The target was the DUF952 domain-containing protein of Verticillium longisporum.

Target sequence: MSIADIPSPLPTYLYKIIPSAPPATLPQEWPLSDLDRKDGYIHLSTARQAPVTAGLFFKEHQSLWVLKLRLASFAAGNLRWEAAGSDVYPHLYGQNFGAAEIVDARELRRGEAQVWGMALEGEVWLE

Starting minibinder sequence: MMTLAEYFASMSRPEAREIWLRLRSILATGTEATAEEEEHIALYDALSPDERRKLWRYFPGDQ

The predicted pose of the binder on its target:
């Protein structure tokens, strides 16, 4: 019963890590990554999970962008918390996100010899 | 053709994990795949939802 570890209370924000700068005018619907399209839901992270995800998926990137999304903006029932290993991850089904859900975006950087988990330790923008 | 799970069973777990993470990283970032990596992505495309869920559990900490 790995789904018993859903965060309580739910976080105010969830995060989408992207490899390049967002456009100046945010679209109403964010372009799906090939991974999101193939999996059938949008992969999101909590503040605690974002450094881990960056370290696993963006390990060869020295910079990345993160979109901060307001959890409460998603339609009821579309956000599902699903177990993967020892953690529970937020997956967005049945809708996309865009300008209405994005409250902020920021470029984050690491040093050449740094891993993302260390680079993002104590990052207060991830709340 | 073998499934992705059968392919992973033919190698060490750390080697399989690197392939798993790399293929998902390519799909998440839009990085250009090599011919070998395209073969791995094709095996990923063939996964059923059940098989995909099993691989998530096999590689802890991956969403």
């Amino acid at each position: 019963m790995s789904i018993a570890d859903i965060p309580s209370p739910l976080p105010t924000y969830l995060y989408k890590i992207i490899p390049s700068a967002p456009p100046a005018t945010l679209p109403q619907e964010w372009p799906l990554s090939d991974l999101d399209r193939k999996d059938g839901y949008i992969h999101l992270s909590t503040a605690r999970q974002a450094p881990v995800t960056a370290g696993l998926f963006f390990k060869e990137h020295q910079s990345l962008w993160v979109l901060k999304l307001r959890l409460a903006s998603f339609a009821a029932g579309n956000l599902r918390w699903e177990a993967a290993g020892s953690d529970v991850y937020p997956h967005l089904y049945g809708q996309n996100f865009g300008a209405a859900e994005i409250v902020d975006a920021r470029e984050l950087r690491r040093g050449e010899a740094q891993v993302w988990g260390m680079a993002l330790e104590g990052e207060v923008w991830l709340e | 053709m073998m499934t992705l799970a059968e392919y992973f069973a033919s190698m060490s777990r750390p080697e399989a994990r690197e392939i798993w993470l790399r293929l998902r990283s390519i799909l998440a970032t839009g990085t250009e795949a090599t011919a070998e990596e395209e073969e791995h992505i094709a095996l990923y495309d063939a996964l059923s939802p059940d098989e995909r869920r099993k691989l998530w559990r096999y590689f802890p900490g991956d969403q």

All structures, and the effects of every sequence change, were computed predictions rather than measurements.

The first mutant, R24N/L27V/Y44F/D45N, altered binder residues gathered around the target's D34–D39 helix. R24 and Y44 had bonded to target D39, D45 had paired with target K38, and L27 had made backbone hydrogen bonds to target D34 and L35. The combination was computed to be strongly unfavorable. No reliable pose emerged, perhaps because several partners of the target's charged residues vanished together.

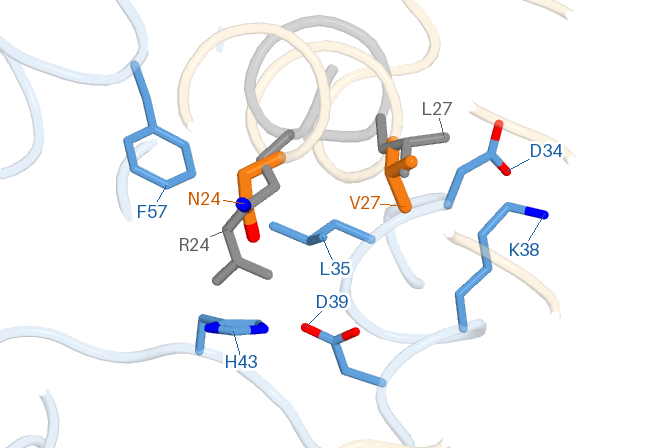
L27V and R24N overlaid on the earlier pose, with old side chains gray, new ones orange, and target residues including D34, L35 and D39 blue. Each close-up shows one of several predicted models, with close polar atoms joined by dashes; the discussion ignores those that don't recur across predictions.

In E18Q/S25Q/L27F/Y44H, L27 and Y44 changed alongside E18, which had paired with target K59, and S25, which had bonded to the backbone of target F57. This was expected to hurt severely. Q25 and F27 preserved the earlier contacts, but Q18 lost the salt bridge and H44 only grazed target K38, making those two the likelier causes.

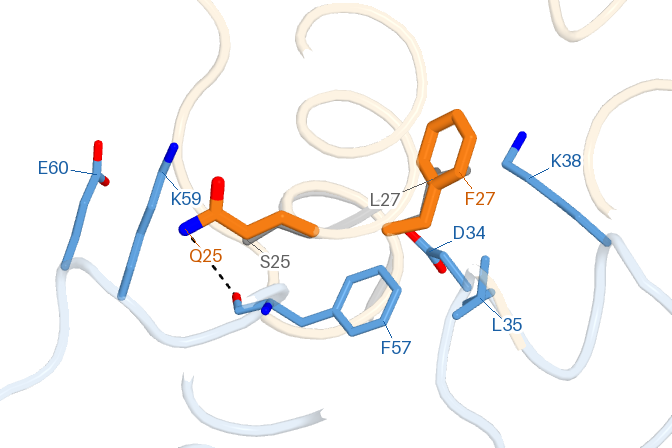
L27F and S25Q beside target D34, L35, K38 and F57.

Y44W changed only the tyrosine, which had lain against target L35 and K38 while hydrogen-bonding to D39. The computed effect was large and unfavorable. Tryptophan hardly reached target K38 and D39, and binder R52 lost its salt bridge to D39. An aromatic ring alone was apparently insufficient; the site seemed to need tyrosine's shape and hydroxyl placement.

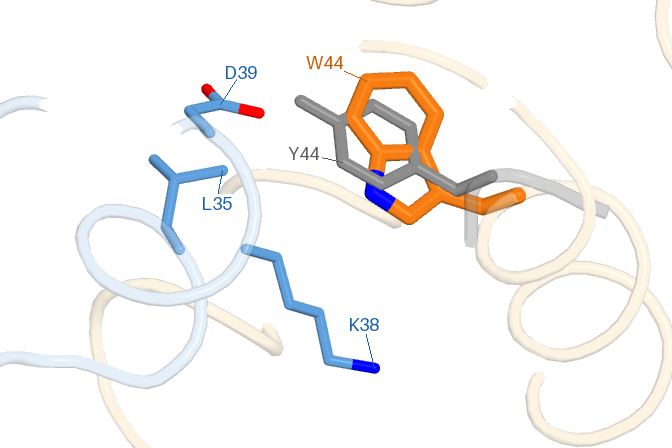
Y44W with target L35, K38 and D39.

R17H/E18A/L21R/Q63W replaced R17 and L21, which had respectively brushed and rested on target L56, together with E18, the partner of target K59, and Q63, which had lain on target Y89. The mutant was computed to be far less favorable than the incumbent. W63 spread across target L35, H43, T53, F57 and Y89, while H17 and A18 made no lasting contact. Broader contact evidently did not ensure improvement, though no single cause could be isolated.

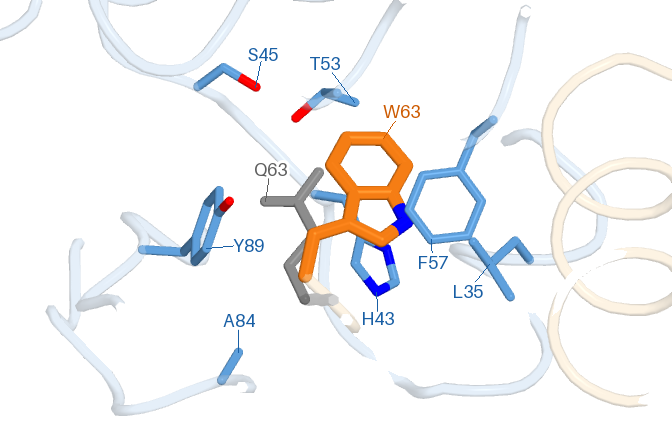
Q63W among target L35, H43, T53, F57 and Y89.

D62V replaced an aspartate in the binder's terminal loop that had only skimmed target A84 and Y89. It was computed to be favorable and was carried forward in a new incumbent. Valine settled against target L56, and binder W56 gained contacts with target E82 and Y89. A small hydrophobic side chain probably suited this nonpolar patch better than a carboxylate, which is costly to strip of water.

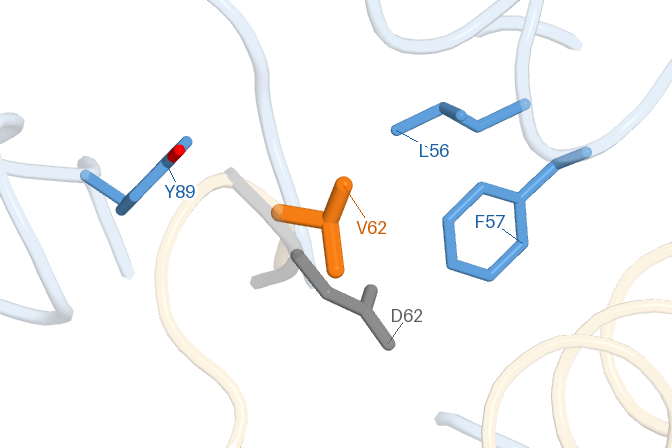
D62V near target L56, F57 and Y89.

R24L/S25A/A28E/W56K was built on that design. R24 had bridged to target D39 and touched L35 and F57, S25 had bonded to target F57, A28 had rested on target L35, and W56 had covered target E82–A84, Y89 and H91. Together the substitutions were expected to help, and all four joined the incumbent.

L24 and A25 kept the nonpolar contacts of their predecessors. E28 added a salt bridge to target K16 and a hydrogen bond to target S33, despite the like charge of target D36 nearby. K56 paired with target D39 and hydrogen-bonded to target Y41 and H43, with a backbone bond to G85. These polar links plausibly outweighed the losses, including the departure of V62 from target L56, but no substitution could be credited alone.

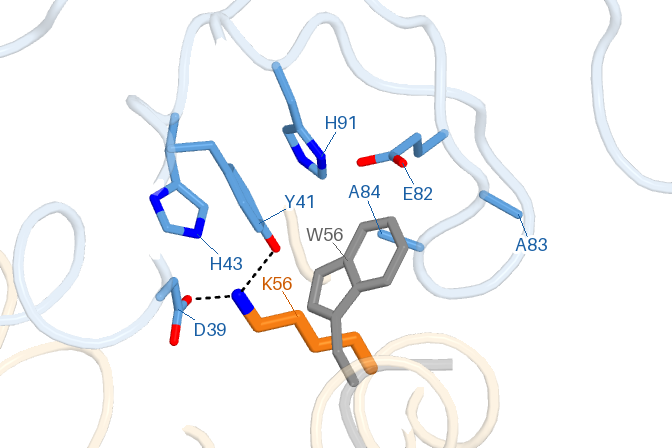
W56K with target D39, Y41, H43 and H91.

L21V/A25I/E28M/Y44N altered L21, by now only brushing target L56 and F57, A25 on target F57, and E28 and Y44, the partners of target K16 and D39. A strongly unfavorable effect was computed. M28 lay against target L35, F57 and F58 without the glutamate's polar bonds, and N44 scarcely met target K38. Added hydrophobic contact apparently could not replace what both positions gave up.

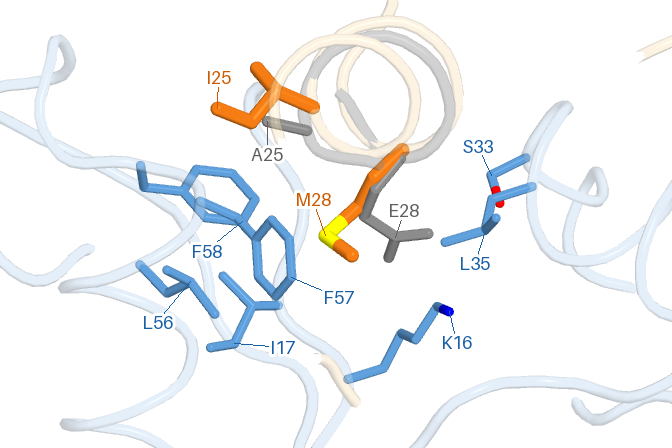
E28M and A25I near target K16, S33, L35, F57 and F58.

R53F replaced a binder arginine that had no persistent target contact. The computed effect was essentially neutral, and the substitution was not retained. Phenylalanine rested on target Y41 and E82, and binder L21 on target L56; these contacts did not explain the lack of benefit.

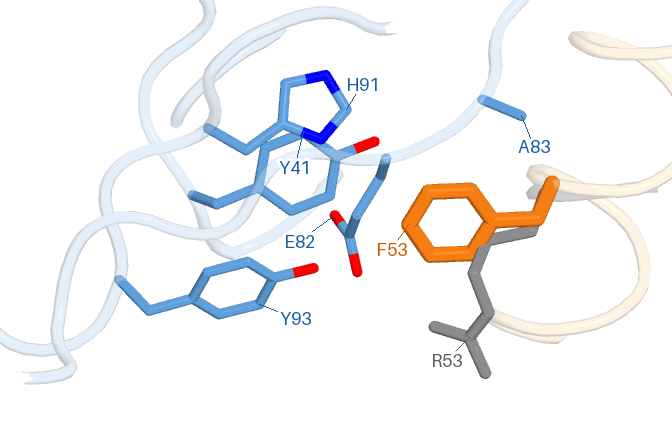
R53F beside target Y41, E82 and H91.

E28N/R52Y/K56W/F59H changed E28, paired with target K16, R52 and K56, both paired with target D39, and F59, which had grazed target G85. It was expected to hurt greatly. Y52 hydrogen-bonded to target D39 and Y41, and W56 lay on target H43 and A84, but the salt bridges at the substituted positions were gone. Neutral replacements seemed to be poor substitutes for complementary charges.

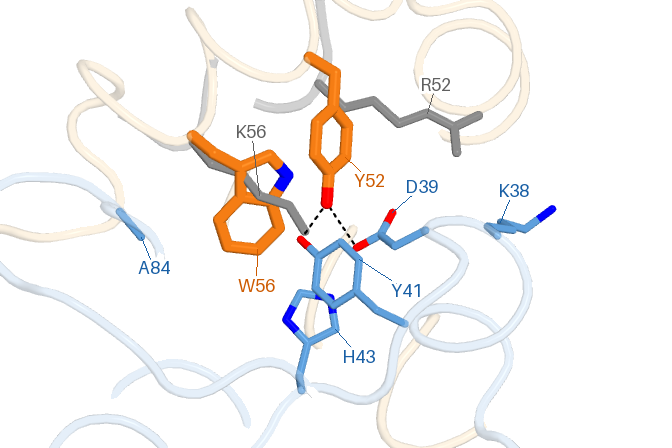
K56W and R52Y with target D39, Y41, H43 and A84.

E18A/E39A/F59Y/G61T involved peripheral binder residues. E18 had lightly touched target K59, E39 had no stable partner, and F59 and G61 had skimmed the target around G85. The set was computed to be unfavorable. The new residues made at most glancing contacts, and binder Q63 left target F57. Replacing a flexible glycine may have shifted the terminal loop, although the contacts offered little explanation.

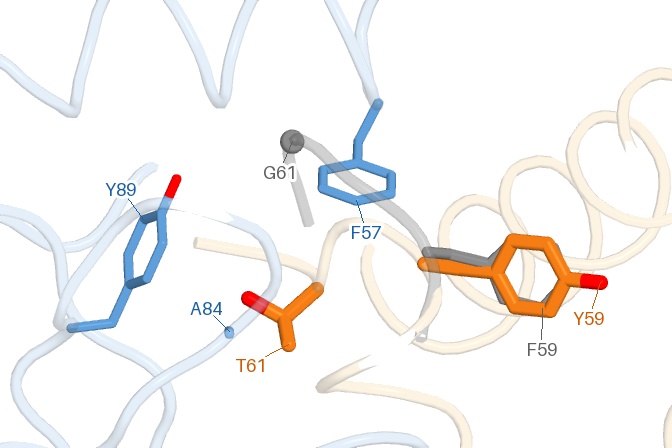
G61T and F59Y near target F57, A84 and Y89, with the old binder overlaid on the new pose.

In D45S/R52A/P60R/V62E, D45 and R52 had formed salt bridges with target K38 and D39, respectively, while P60 had brushed target G85 and V62 had rested on target A84. These substitutions were expected to hurt. S45 managed a hydrogen bond to target K38 and R60 reached target M1, but A52 lost contact and E62 made only faint ones. The missing salt bridges and the return of an acid at binder position 62 were both plausible contributors.

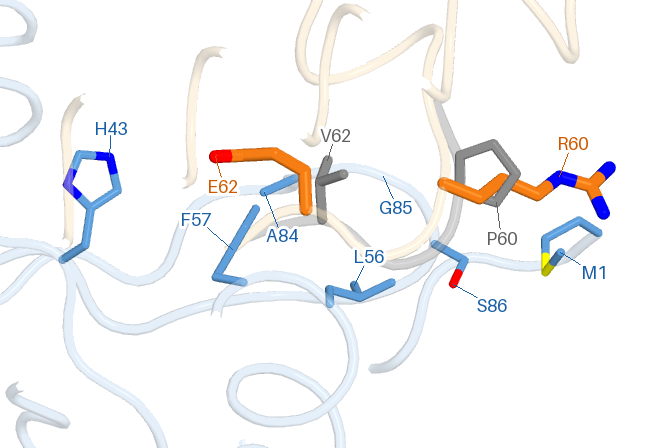
V62E and P60R near target M1, L56, A84 and G85.

L21Y/Y44R/K56Y/F59N exchanged Y44 and K56, both bonded to target D39, along with L21 and F59, which had lain loosely by target L56 and G85. The outcome was computed to be highly unfavorable. The binder could not be placed with confidence, so disruption of the bonds around target D39 remained an inference.

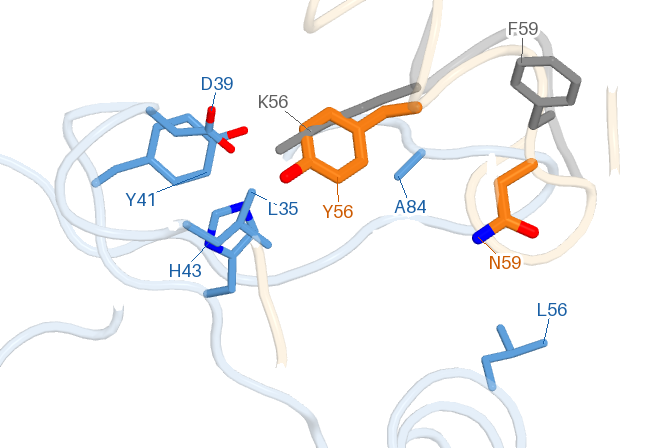
K56Y and F59N overlaid on the earlier pose, with target D39, Y41 and H43.

L27G/E28K/I41Y/G61L replaced L27, which had lain along target D34, L35 and K38, and E28, the partner of target K16. I41 and G61 had made only passing contacts, with target K38 and around target G85. A large unfavorable change was computed, and no dependable pose resulted. K28 might have been repelled by target K16, while glycine could have loosened the helical segment that supplied the backbone hydrogen bonds.

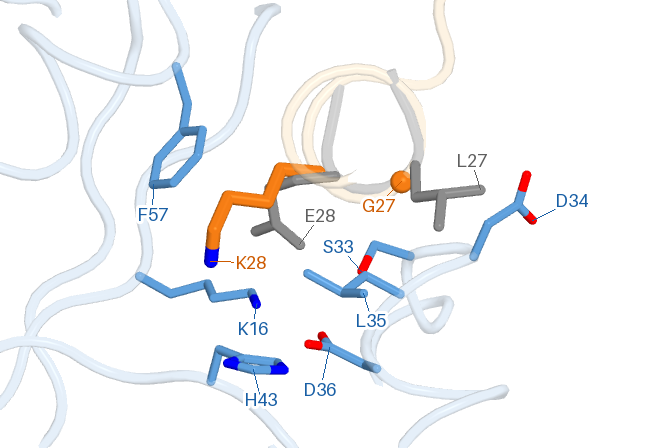
E28K and L27G with target K16, S33, D34 and L35.

R17I/E28K/D45A/F59L combined the same charge reversal opposite target K16 with removal of D45, the partner of target K38. R17 and F59 had been marginal neighbors of target L56 and G85. This mutant was expected to hurt badly. It gave no trustworthy pose, consistent with a need for acids opposite the two target lysines, although neither acid was tested alone.

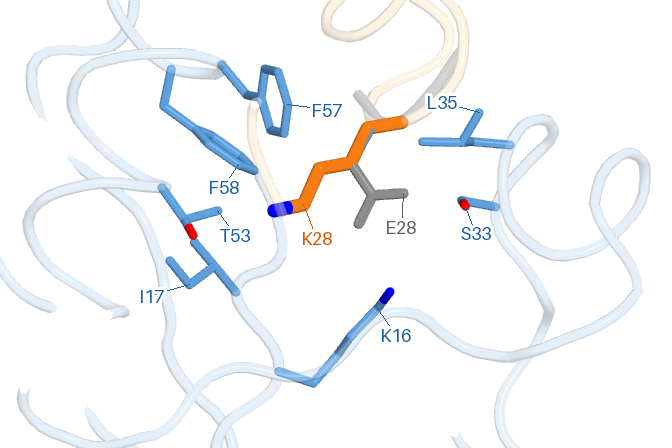
E28K overlaid on the earlier pose, beside target K16, S33 and L35.

P60M changed a binder loop proline that had just reached target G85. It was expected neither to help nor to hurt appreciably, and the incumbent stood. Methionine lay on target F57 and A84, while binder Q63 withdrew from target H43 and F57, suggesting an even trade.

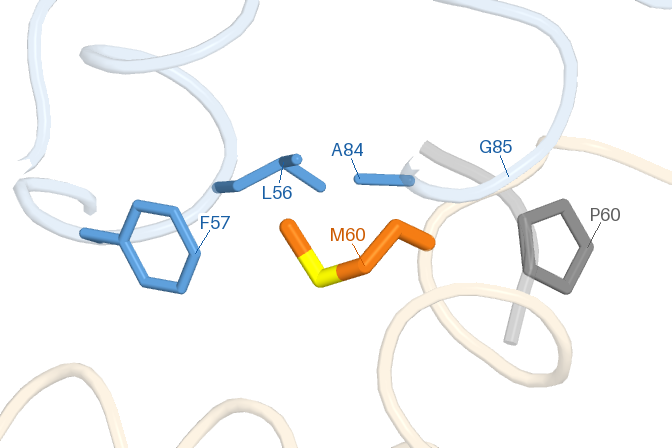
P60M near target L56, F57, A84 and G85.

A25Y/Y44R/R52T/K56S enlarged the alanine on target F57 and replaced Y44, R52 and K56, all bonded to target D39. Relative to the incumbent, it was computed to be very unfavorable. R44 formed a salt bridge to target D39 and Y25 bonded to target H61, but T52 hardly reached the target and S56 kept only its backbone bond. The short side chains probably could not sustain the network around target D39, Y41 and H43.

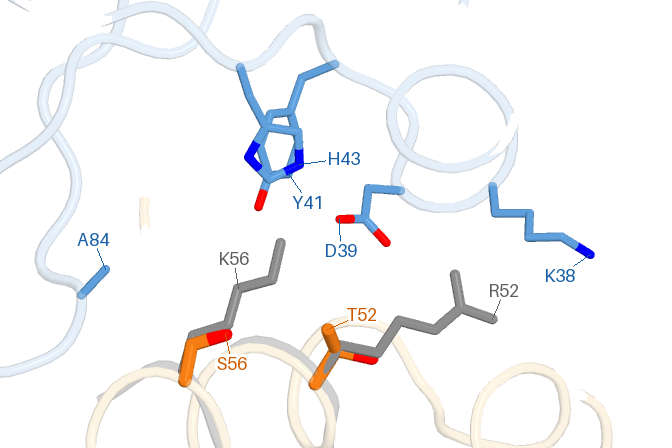
K56S and R52T with target K38, D39, Y41 and H43.

T31N/R52D/K56F/G61S removed both positive partners of target D39 and altered two binder loop residues, T31 at the edge of target E60 and H61, and G61 near target G85. The substitutions were expected to hurt considerably. No pose could be assigned reliably; an acid facing target D39, with no lysine to compensate, was a likely reason.

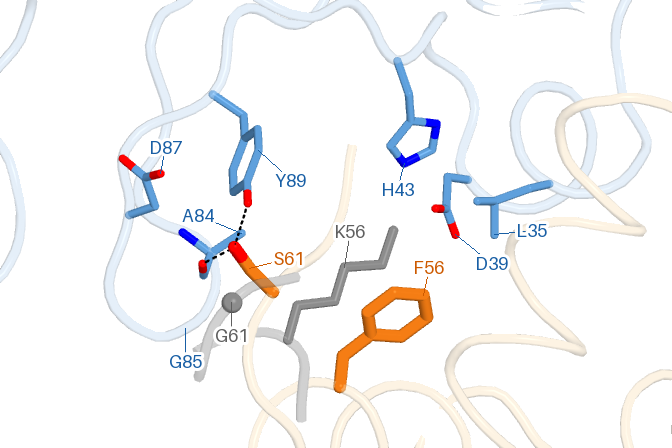
K56F and G61S overlaid on the earlier pose, near target D39, H43, G85 and Y89.

The best design overall was therefore R24L/S25A/A28E/W56K/D62V, which was computed to be far more favorable than the starting design and had a confidently predicted interface.

Final sequence: MMTLAEYFASMSRPEAREIWLRLLAILETGTEATAEEEEHIALYDALSPDERRKLKRYFPGVQ

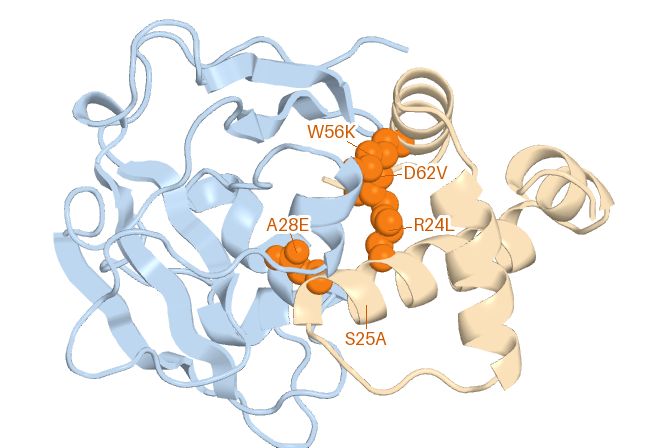
The whole final complex, with the target pale blue, the binder pale orange, and side chains that differ from the start as orange spheres.

The predictions favored a binder that matched the target's charges around a hydrophobic patch. Target D39 was best served by binder Y44, R52 and K56, with the lysine also reaching target Y41 and H43. Tyrosine at position 44 had the most direct support, since tryptophan alone was strongly unfavorable, as was every combination that replaced it. Acids at binder positions 28 and 45 were favored opposite target K16 and K38, though that evidence came from combined substitutions. Binder L24, A25 and L27 provided nonpolar cover for target L35 and F57, with L27 adding backbone hydrogen bonds, and valine was preferred to aspartate at binder position 62.

The predictions disfavored combinations that shortened, neutralized or reversed the binder's paired charges. They also gave little reason to add bulk merely for contact, since larger hydrophobic contacts at binder positions 53 and 60 brought no clear computed gain.